# Minibinder design review: the Rhizoctonia solani NodB homology domain-containing protein

Target sequence: MMRFSTSQIATLASALLGVAQASSALGSRTTPSVVTKCTEPNTVAITFDDGPYNWTMELVDLLDKYDAKGTFFVNGNNYGCIYSEENAKRLNYLVKHDHQIASHTWAHAHLPKLTGDELNSEFSKTNEAIRKITGRNPAFMRPPYGEYNDEVVEKAANNGQTVVIWDFDSEDSIGATAEQSKSHYDNILNQHPGHILTLNHETIQTTPQNVIPYALKKFKEKGYKMVTVAQCLGKEPYQTVTEPSTRDESWKC

Starting minibinder, 63 residues: MDDGLTMEERAERARRRMREYGMDATDEPRLEALLAKGDLRAIDFFLSRFARKYEAEKARQAQ

Predicted complex (target, then binder):
């Protein structure tokens, strides 16, 4: 008479648990929303688009030195493939150091030019990658170029995501020099606003290496709380948090 | 809407709009500097941002 092994029982239990956990990781629809400003007093949300990239971990270390938290709106396939060994490591470094990850879509498309399955794919592929790599299902997205229409906002809502814009642009992505971007930070700080939601791009080398070190010093000097977008809105950063997936053949662009 | 226009066609449309509506005097020199550098991503960002600025100004004048 053959005996059933303990490994056969464990295998069946693992399969059932795996299916249930995968189903609970997807989150649900939220109310359509576009935010341009923080709501929490005396906060600055220091945010970065277009990563992960060469300076992601350096930027995390810099933020940590100032007791600051950042928000990283990441692409699936922009300056590199999010599933690469290096980029997966960068995302997990963000999580380890308690910085926020949010979606910047798959390929950085002009979303209003898309509809149907093409538009859905820009959301779903990015969200899936962030979930598989980090176990986080992001509650926020920023549209490439700041471009959205009613369909884009509705798609974000169907993916459980709030659309995030900004009320301060460093202009790093449109040709500002480091000195010009620093001047823009000086100008907003001289207005003494109750909160600031910033736009920066970590893929512009002068941003992590010159502009952000300057801005962090100035925000600290002015007594701002340097927080994630979720914190500056009094919201949760993720719809769900689960275990990361193990790398497999689906991890490709 | 940017229906099938090339980068050059989008840039020429932006130039006409800047001159027609008396937009920020720094916009055209900045566009020309970006075009001269050939930084396609920065040009694309600028043109998208300017189109939004133009539509907002057009809506304001139509009130």
């Amino acid at each position: 008479m053959m005996r059933f092994s303990t490994s056969q029982i464990a295998t069946l239990a693992s399969a059932l648990l795996g299916v249930a956990q995968a189903s609970s990781a997807l989150g649900s629809r939220t109310t359509p929303s576009v935010v341009t400003k923080c709501t929490e007093p005396n906060t600055v949300a220091i945010t970065f688009d277009d990563g992960p990239y060469n300076w992601t971990m350096e930027l995390v270390d810099l933020l940590d030195k100032y007791d600051a938290k950042g928000t990283f709106f990441v692409n699936g396939n922009n300056y590199g493939c999010i599933y690469s060994e290096e980029n997966a490591k960068r995302l997990n470094y963000l999580v380890k150091h308690d910085h926020q990850i949010a979606s910047h879509t798959w390929a950085h498309a002009h979303l209003p030019k898309l509809t149907g399955d093409e538009l859905n794919s820009e959301f779903s592929k990015t969200n899936e990658a962030i979930r598989k790599i980090t176990g986080r299902n992001p509650a926020f997205m920023r549209p490439p170029y700041g471009e959205y229409n009613d369909e884009v906002v509705e798609k974000a809502a169907n993916n459980g995501q709030t659309v995030v814009i900004w009320d301060f642009d460093s202009e790093d992505s449109i040709g500002a020099t480091a000195e010009q971007s620093k001047s823009h930070y000086d100008n907003i700080l001289n207005q003494h606003p109750g909160h600031i939601l910033t736009l920066n791009h970590e893929t512009i080398q002068t941003t992590p290496q010159n502009v952000i070190p300057y801005a962090l010093k100035k925000f600290k000097e002015k007594g701002y709380k340097m927080v994630t977008v979720a914190q500056c809105l009094g919201k949760e950063p993720y719809q769900t948090v689960t275990e990361p997936s193990t790398r497999d053949e689906s991890w490709k662009c | 809407m940017d229906d099938g226009l090339t980068m050059e066609e989008r840039a020429e449309r932006a130039r006409r709009r800047m001159r027609e509506y008396g937009m920020d005097a720094t916009d055209e020199p900045r566009l020309e500097a970006l075009l001269a550098k050939g930084d396609l991503r920065a040009i694309d960002f600028f043109l998208s941002r300017f189109a939004r600025k133009y539509e907002a100004e057009k809506a304001r004048q139509a009130q």

The site on this NodB homology domain-containing protein consists mostly of loops. One part presents the target's H108, H110, Y145 and E147; another sets acidic D169 and E171 beside hydrophobic I174. The starting binder meets them mainly with helix 3, from R41 to R52, while helix 2 contributes R30 and L34, and D2 reaches target K113. All structures and binding changes described here are computational predictions, not observations.

## Helix 3 and its polar contacts

Trial 1. Basically, R49E pushes predicted binding downward. Binder R49 forms salt bridges with target D169 and E171 and lies against I174, whereas the variant cannot be placed reliably. Glutamate probably turns attraction to this acidic patch into repulsion.

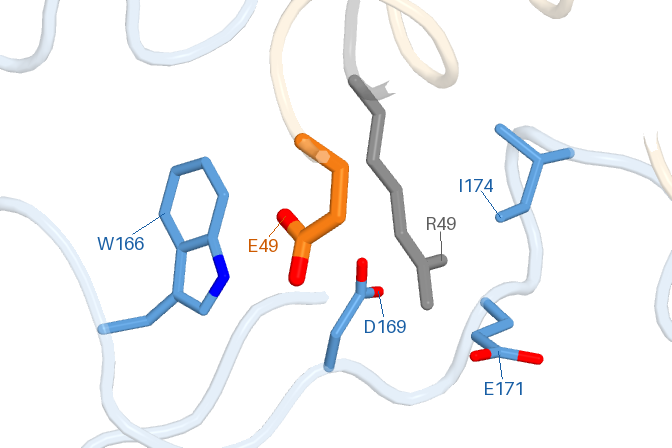
R49E, with the old side chain in gray, the new in orange, and target W166, D169, E171 and I174 in blue. Only one of the repeated predictions is pictured each time, with dashes for its possible hydrogen bonds; the description keeps to bonds found in a majority of the models.

Trial 2. The binder with R41S+S48A is a weaker predicted hit than the running best. Binder R41 pairs with target D50 and hydrogen-bonds to N78, while binder S48 touches target Y145 and hydrogen-bonds to E147. Serine lacks arginine's reach and alanine lacks a hydroxyl, so either mutation could explain why no dependable complex emerges.

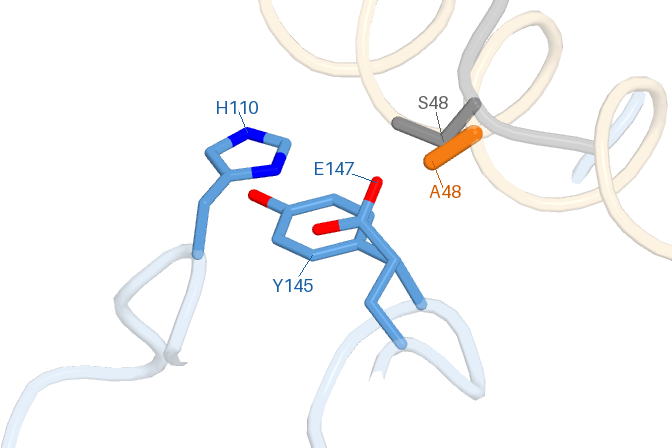
S48A beside target H110, Y145 and E147.

Trial 3. Bottom line on D44T: poorer predicted binding. Binder D44 hydrogen-bonds to target H110 and Y145. The variant's placement is uncertain, but neutral, branched threonine plausibly cannot reproduce the carboxylate's bonding geometry.

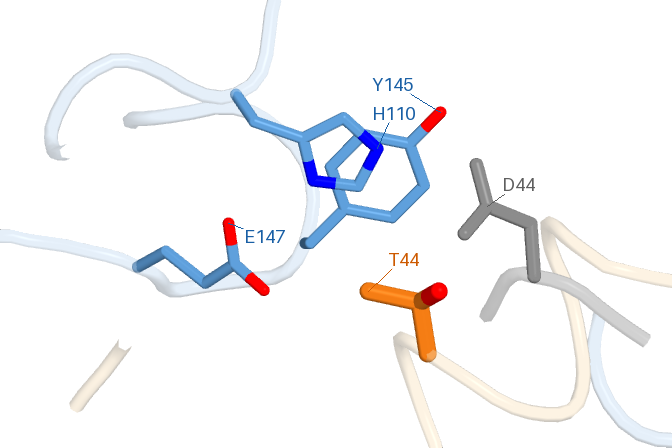
D44T beside target H110, Y145 and E147.

Trial 4. With R41Y+R49Y, modelled binding worsens. These mutations remove the arginines that pair with target D50, D169 and E171, and leave no convincing bound arrangement. Aromatic bulk apparently cannot replace their charge, though the blame cannot be divided.

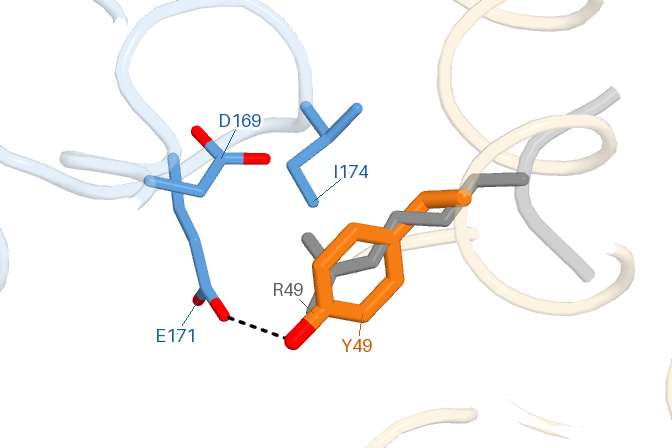
R49Y beside target D169, E171 and I174.

Trial 5. Basically, R41M lowers predicted binding. Methionine keeps much of arginine's length but cannot supply its salt bridge to target D50 or donate its hydrogen bond to N78. The variant has no reliable placement, and together with the serine and tyrosine variants it suggests that arginine's charged tip matters. The start remains the running best.

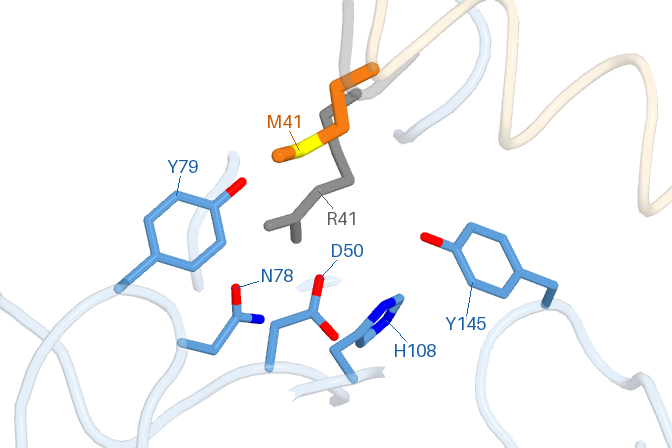
R41M among target D50, N78, Y79, H108 and Y145.

## The surface from target Y145 to I174

Trial 6. The binder with F45E is a stronger predicted hit than the running best. Binder F45 touches target H108, Y145 and S173; E45 keeps only Y145. Binder R49 gains contact with target Y145 and a hydrogen bond to S173, but gives up its E171 salt bridge.

Other shifts look unfavorable: binder L34 leaves target I174, binder R52 loses its bond to the target's Y145 backbone, and binder D27 nears the like-charged target E171. Glutamate may suit these partly polar surroundings better, but the contacts do not fully explain the gain. F45E is carried forward.

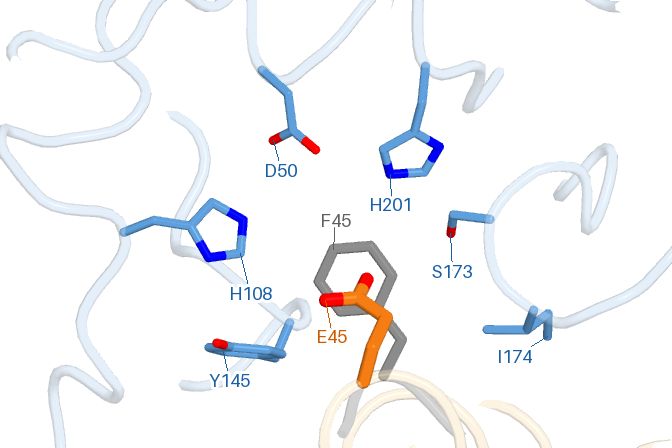
F45E among target H108, Y145, S173 and I174.

Trial 7. Bottom line on R30M: predicted binding is essentially unaffected. Methionine gives up the salt bridge to target E171 but rests against E171, I174, G175 and A176, and binder L34 and E45 also reach target I174. Added packing may offset the lost charge pair. The running best keeps R30.

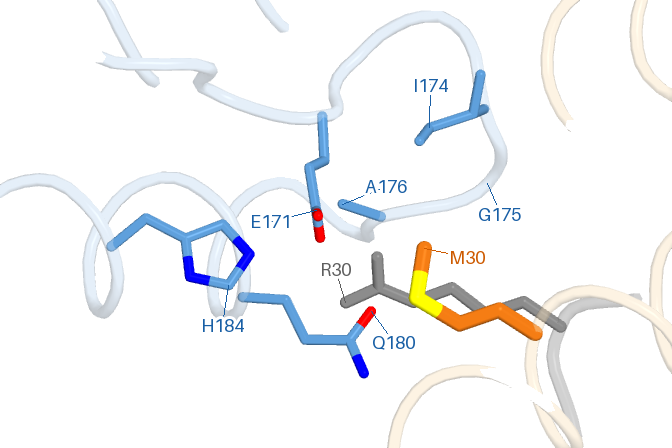
R30M beside target E171, I174, G175 and A176.

Trial 8. With A42I+R52L, modelled binding improves greatly. Binder A42 has no lasting contact, whereas I42 reaches target I174. At binder position 52, arginine lies against target I165 and W166, and leucine instead meets G146 and E147. The close approach of binder D27 to target E171 disappears, as does a salt bridge from binder K53 to that glutamate. Better nonpolar fit is a plausible cause, but neither mutation is tested alone. Both are carried forward.

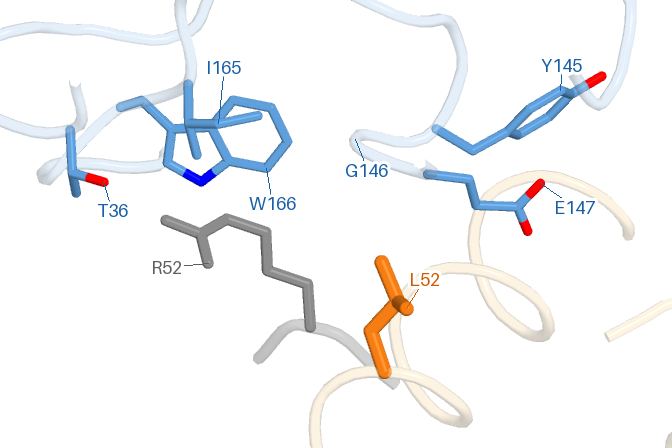
R52L among target G146, E147, I165 and W166.

Trial 9. Basically, R41W+E45K drives predicted binding sharply down. In the running best, binder R41 bonds to target N78 and touches Y79, while binder E45 contacts target Y145, S173 and I174. The variant yields no trustworthy complex; the bulky indole, the charge reversal or both could be responsible.

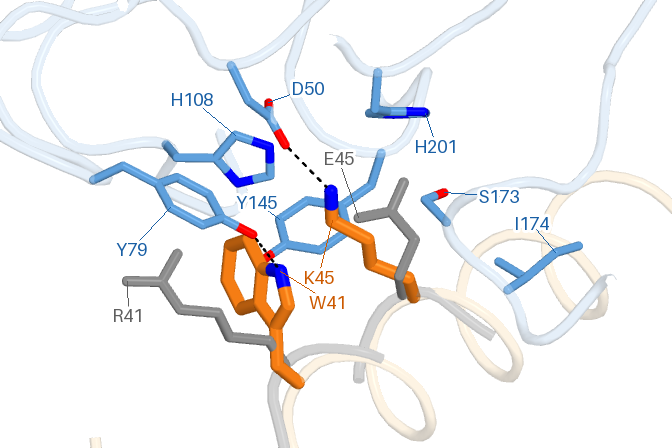
R41W+E45K among target D50, Y79, H108, Y145 and S173.

## Target E171 and the rim at K113

Trial 10. The binder with D27Y is a stronger predicted hit than the running best. Binder D27 has no steady partner, while Y27 leans on target E171 and hydrogen-bonds to it. Binder K53 gains salt bridges to target D169 and E171. Replacing an acid with a neutral donor probably suits this patch, enough to outweigh binder R41 losing target N78, I42 losing target I174, and D44 losing its packing against target Y145. D27Y is carried forward.

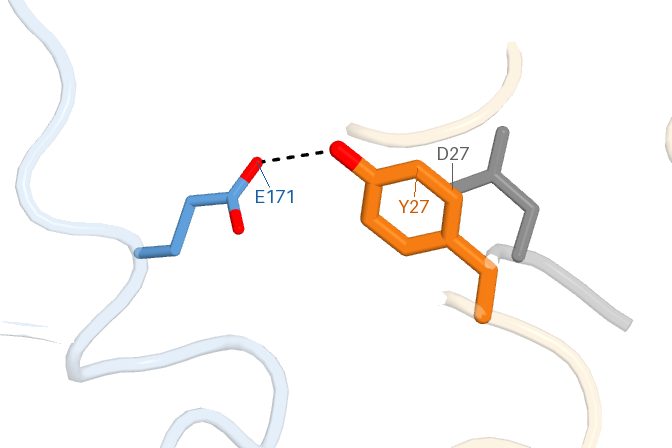
D27Y beside target E171.

Trial 11. Bottom line on M1Y+E45L: poorer predicted binding. Binder M1 only grazes target K113, whereas Y1 meets H110, K113 and E147, and binder D2 loses its packing against K113. Binder L45 keeps target Y145 and adds S173. The broader contact does not explain the decline, which may reflect losing the carboxylate at 45 or disturbing D2.

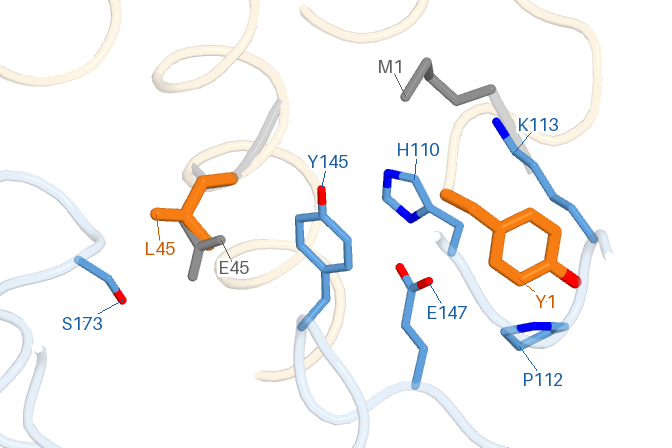
M1Y+E45L near target H110, K113, Y145, E147 and S173, with the old binder laid onto the new pose.

## The target loop from D169 to A176

Trial 12. With R30Y+R49E, modelled binding worsens severely. Binder R30 pairs with target E171 and bonds to the I174 backbone; binder R49 pairs with target D169, bonds to S173, and touches Y145 and I174. The variant cannot be positioned with confidence. Charge reversal at 49 is the likelier culprit, given its effect alone in trial 1.

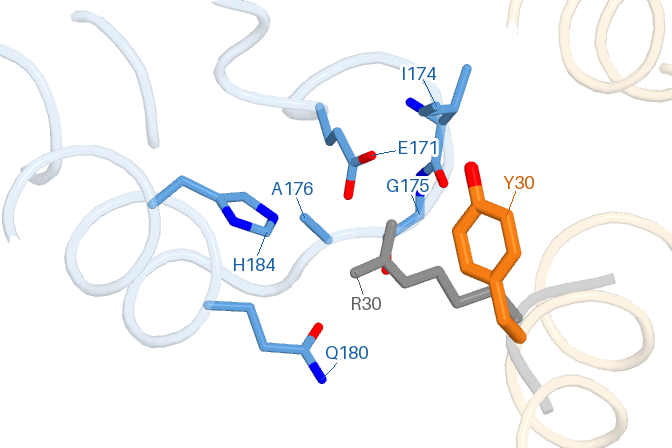
R30Y near target E171, I174, G175 and H184, with the variant laid onto the earlier design's pose.

Trial 13. Basically, D24E+R30Y leaves predicted binding about where it is. Neither acid at binder position 24 holds a target contact. Binder Y30 trades arginine's salt bridge and backbone bond for hydrogen bonds to target E171 and H184, still covering G175 and A176. Binder L34 gains target I174 and G175, while binder K53 leaves I174. These exchanges apparently balance, which further implicates R49E in trial 12. Neither mutation is kept.

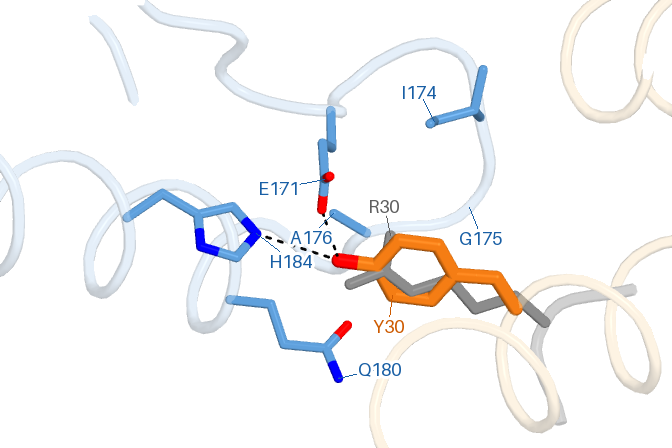
R30Y beside target E171, I174, G175, A176 and H184.

Trial 14. The binder with Y27H+K53N is a far weaker predicted hit than the running best. Binder Y27 and K53 both engage target E171, and K53 also reaches D169 and I174. No reliable complex emerges, probably because the shorter replacements lack the reach and the lysine's charge; their separate effects are unknown.

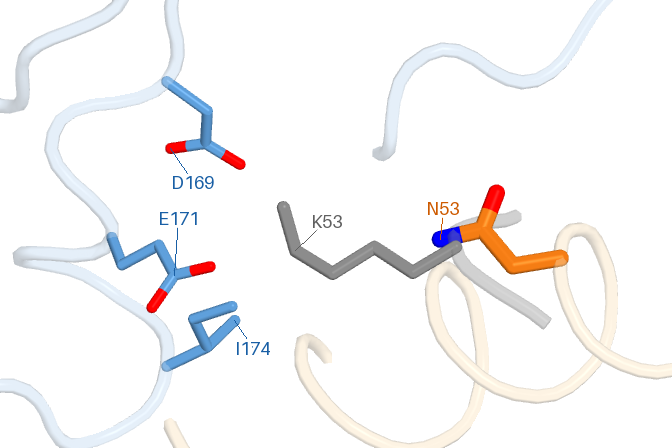
K53N beside target D169, E171 and I174.

## Packing around target Y145, W166 and G175

Trial 15. Bottom line on E45F+L52Y: poorer predicted binding. Binder F45 again touches target H108 and S173 as well as Y145, and binder Y52 adds target W166 to leucine's G146 contact. The decline despite extra packing agrees with the preference for glutamate in trial 6, though L52Y may contribute.

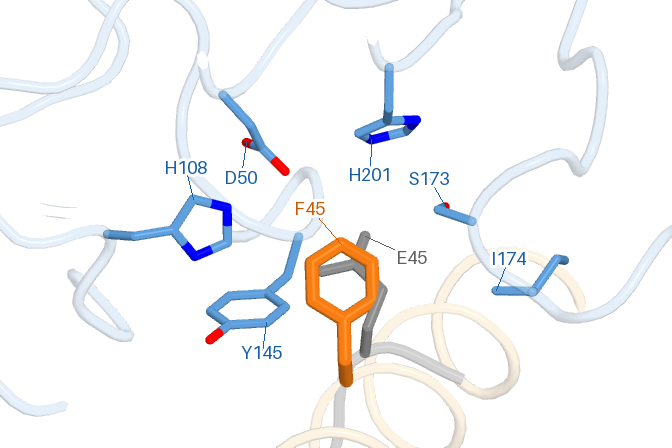
E45F among target H108, Y145, S173 and I174.

Trial 16. With R30H, modelled binding worsens. Binder R30 spans target E171, I174, G175 and A176, but histidine only touches G175 and bonds to its backbone. Binder K53 also leaves target I174. Since methionine and tyrosine are tolerated at 30, lost coverage of the loop is a likelier cause than lost charge alone.

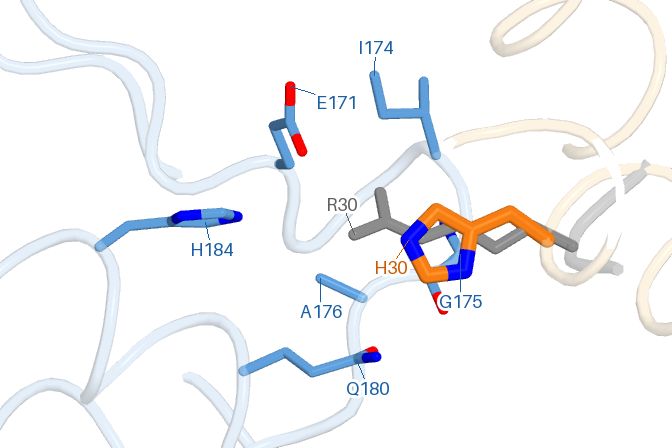
R30H beside target E171, I174, G175 and A176.

Trial 17. Basically, F46A+R49F pushes predicted binding downward. Binder A46 still touches target I174, with a much smaller side chain. Binder F49 contacts target Y145, W166, S173, I174, L199 and H201, and binder Y27 and L34 also gain target I174. This packing apparently cannot repay the loss of arginine's D169 salt bridge and S173 hydrogen bond, the ring at 46, or both.

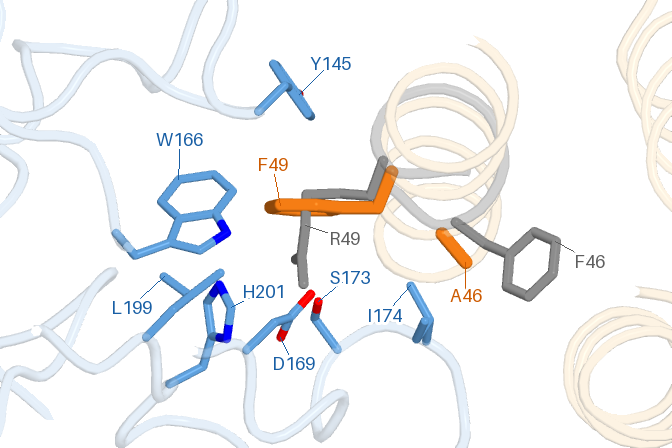
F46A+R49F among target Y145, W166, D169, S173, I174, L199 and H201.

## The interface as a whole

The overall best is the trial 10 design, which carries D27Y+A42I+F45E+R52L. It has a confidently modelled interface and is predicted to bind far better than the start.

Its sequence: MDDGLTMEERAERARRRMREYGMDATYEPRLEALLAKGDLRIIDEFLSRFALKYEAEKARQAQ

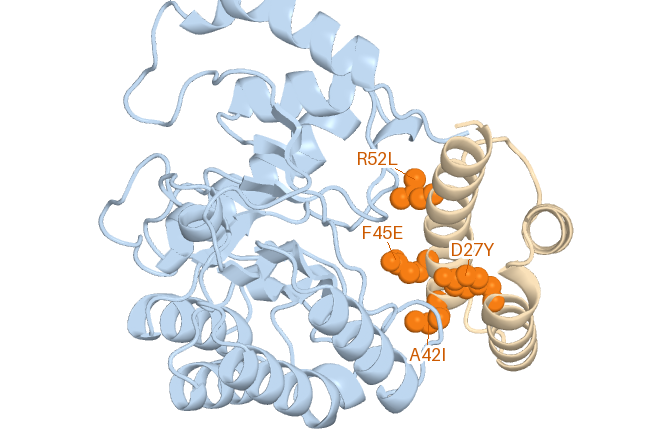
The final complex, with the target in pale blue, the binder in pale orange, and the side chains of D27Y+A42I+F45E+R52L as orange spheres.

The predictions favor a binder that meets target D169 and E171 with positive charges and hydrogen-bond donors, here R49, K53 and Y27. Binder position 30 needs enough reach to cover the adjoining loop, with arginine, methionine and tyrosine faring comparably. On helix 3, the predictions favor arginine at 41, aspartate at 44 for target H110 and Y145, and glutamate over phenylalanine at 45. Binder F46 supplies nonpolar contact with target I174, and binder I42 and L52 are favored as a pair, although only L52 retains a steady contact.

They argue against an acid at binder position 49, histidine at 30, threonine at 44, and shortening 27 and 53 together. They also discourage trading the charged residues of helix 3 for hydrophobic ones, since such variants have weaker predicted binding even when they touch more of the target.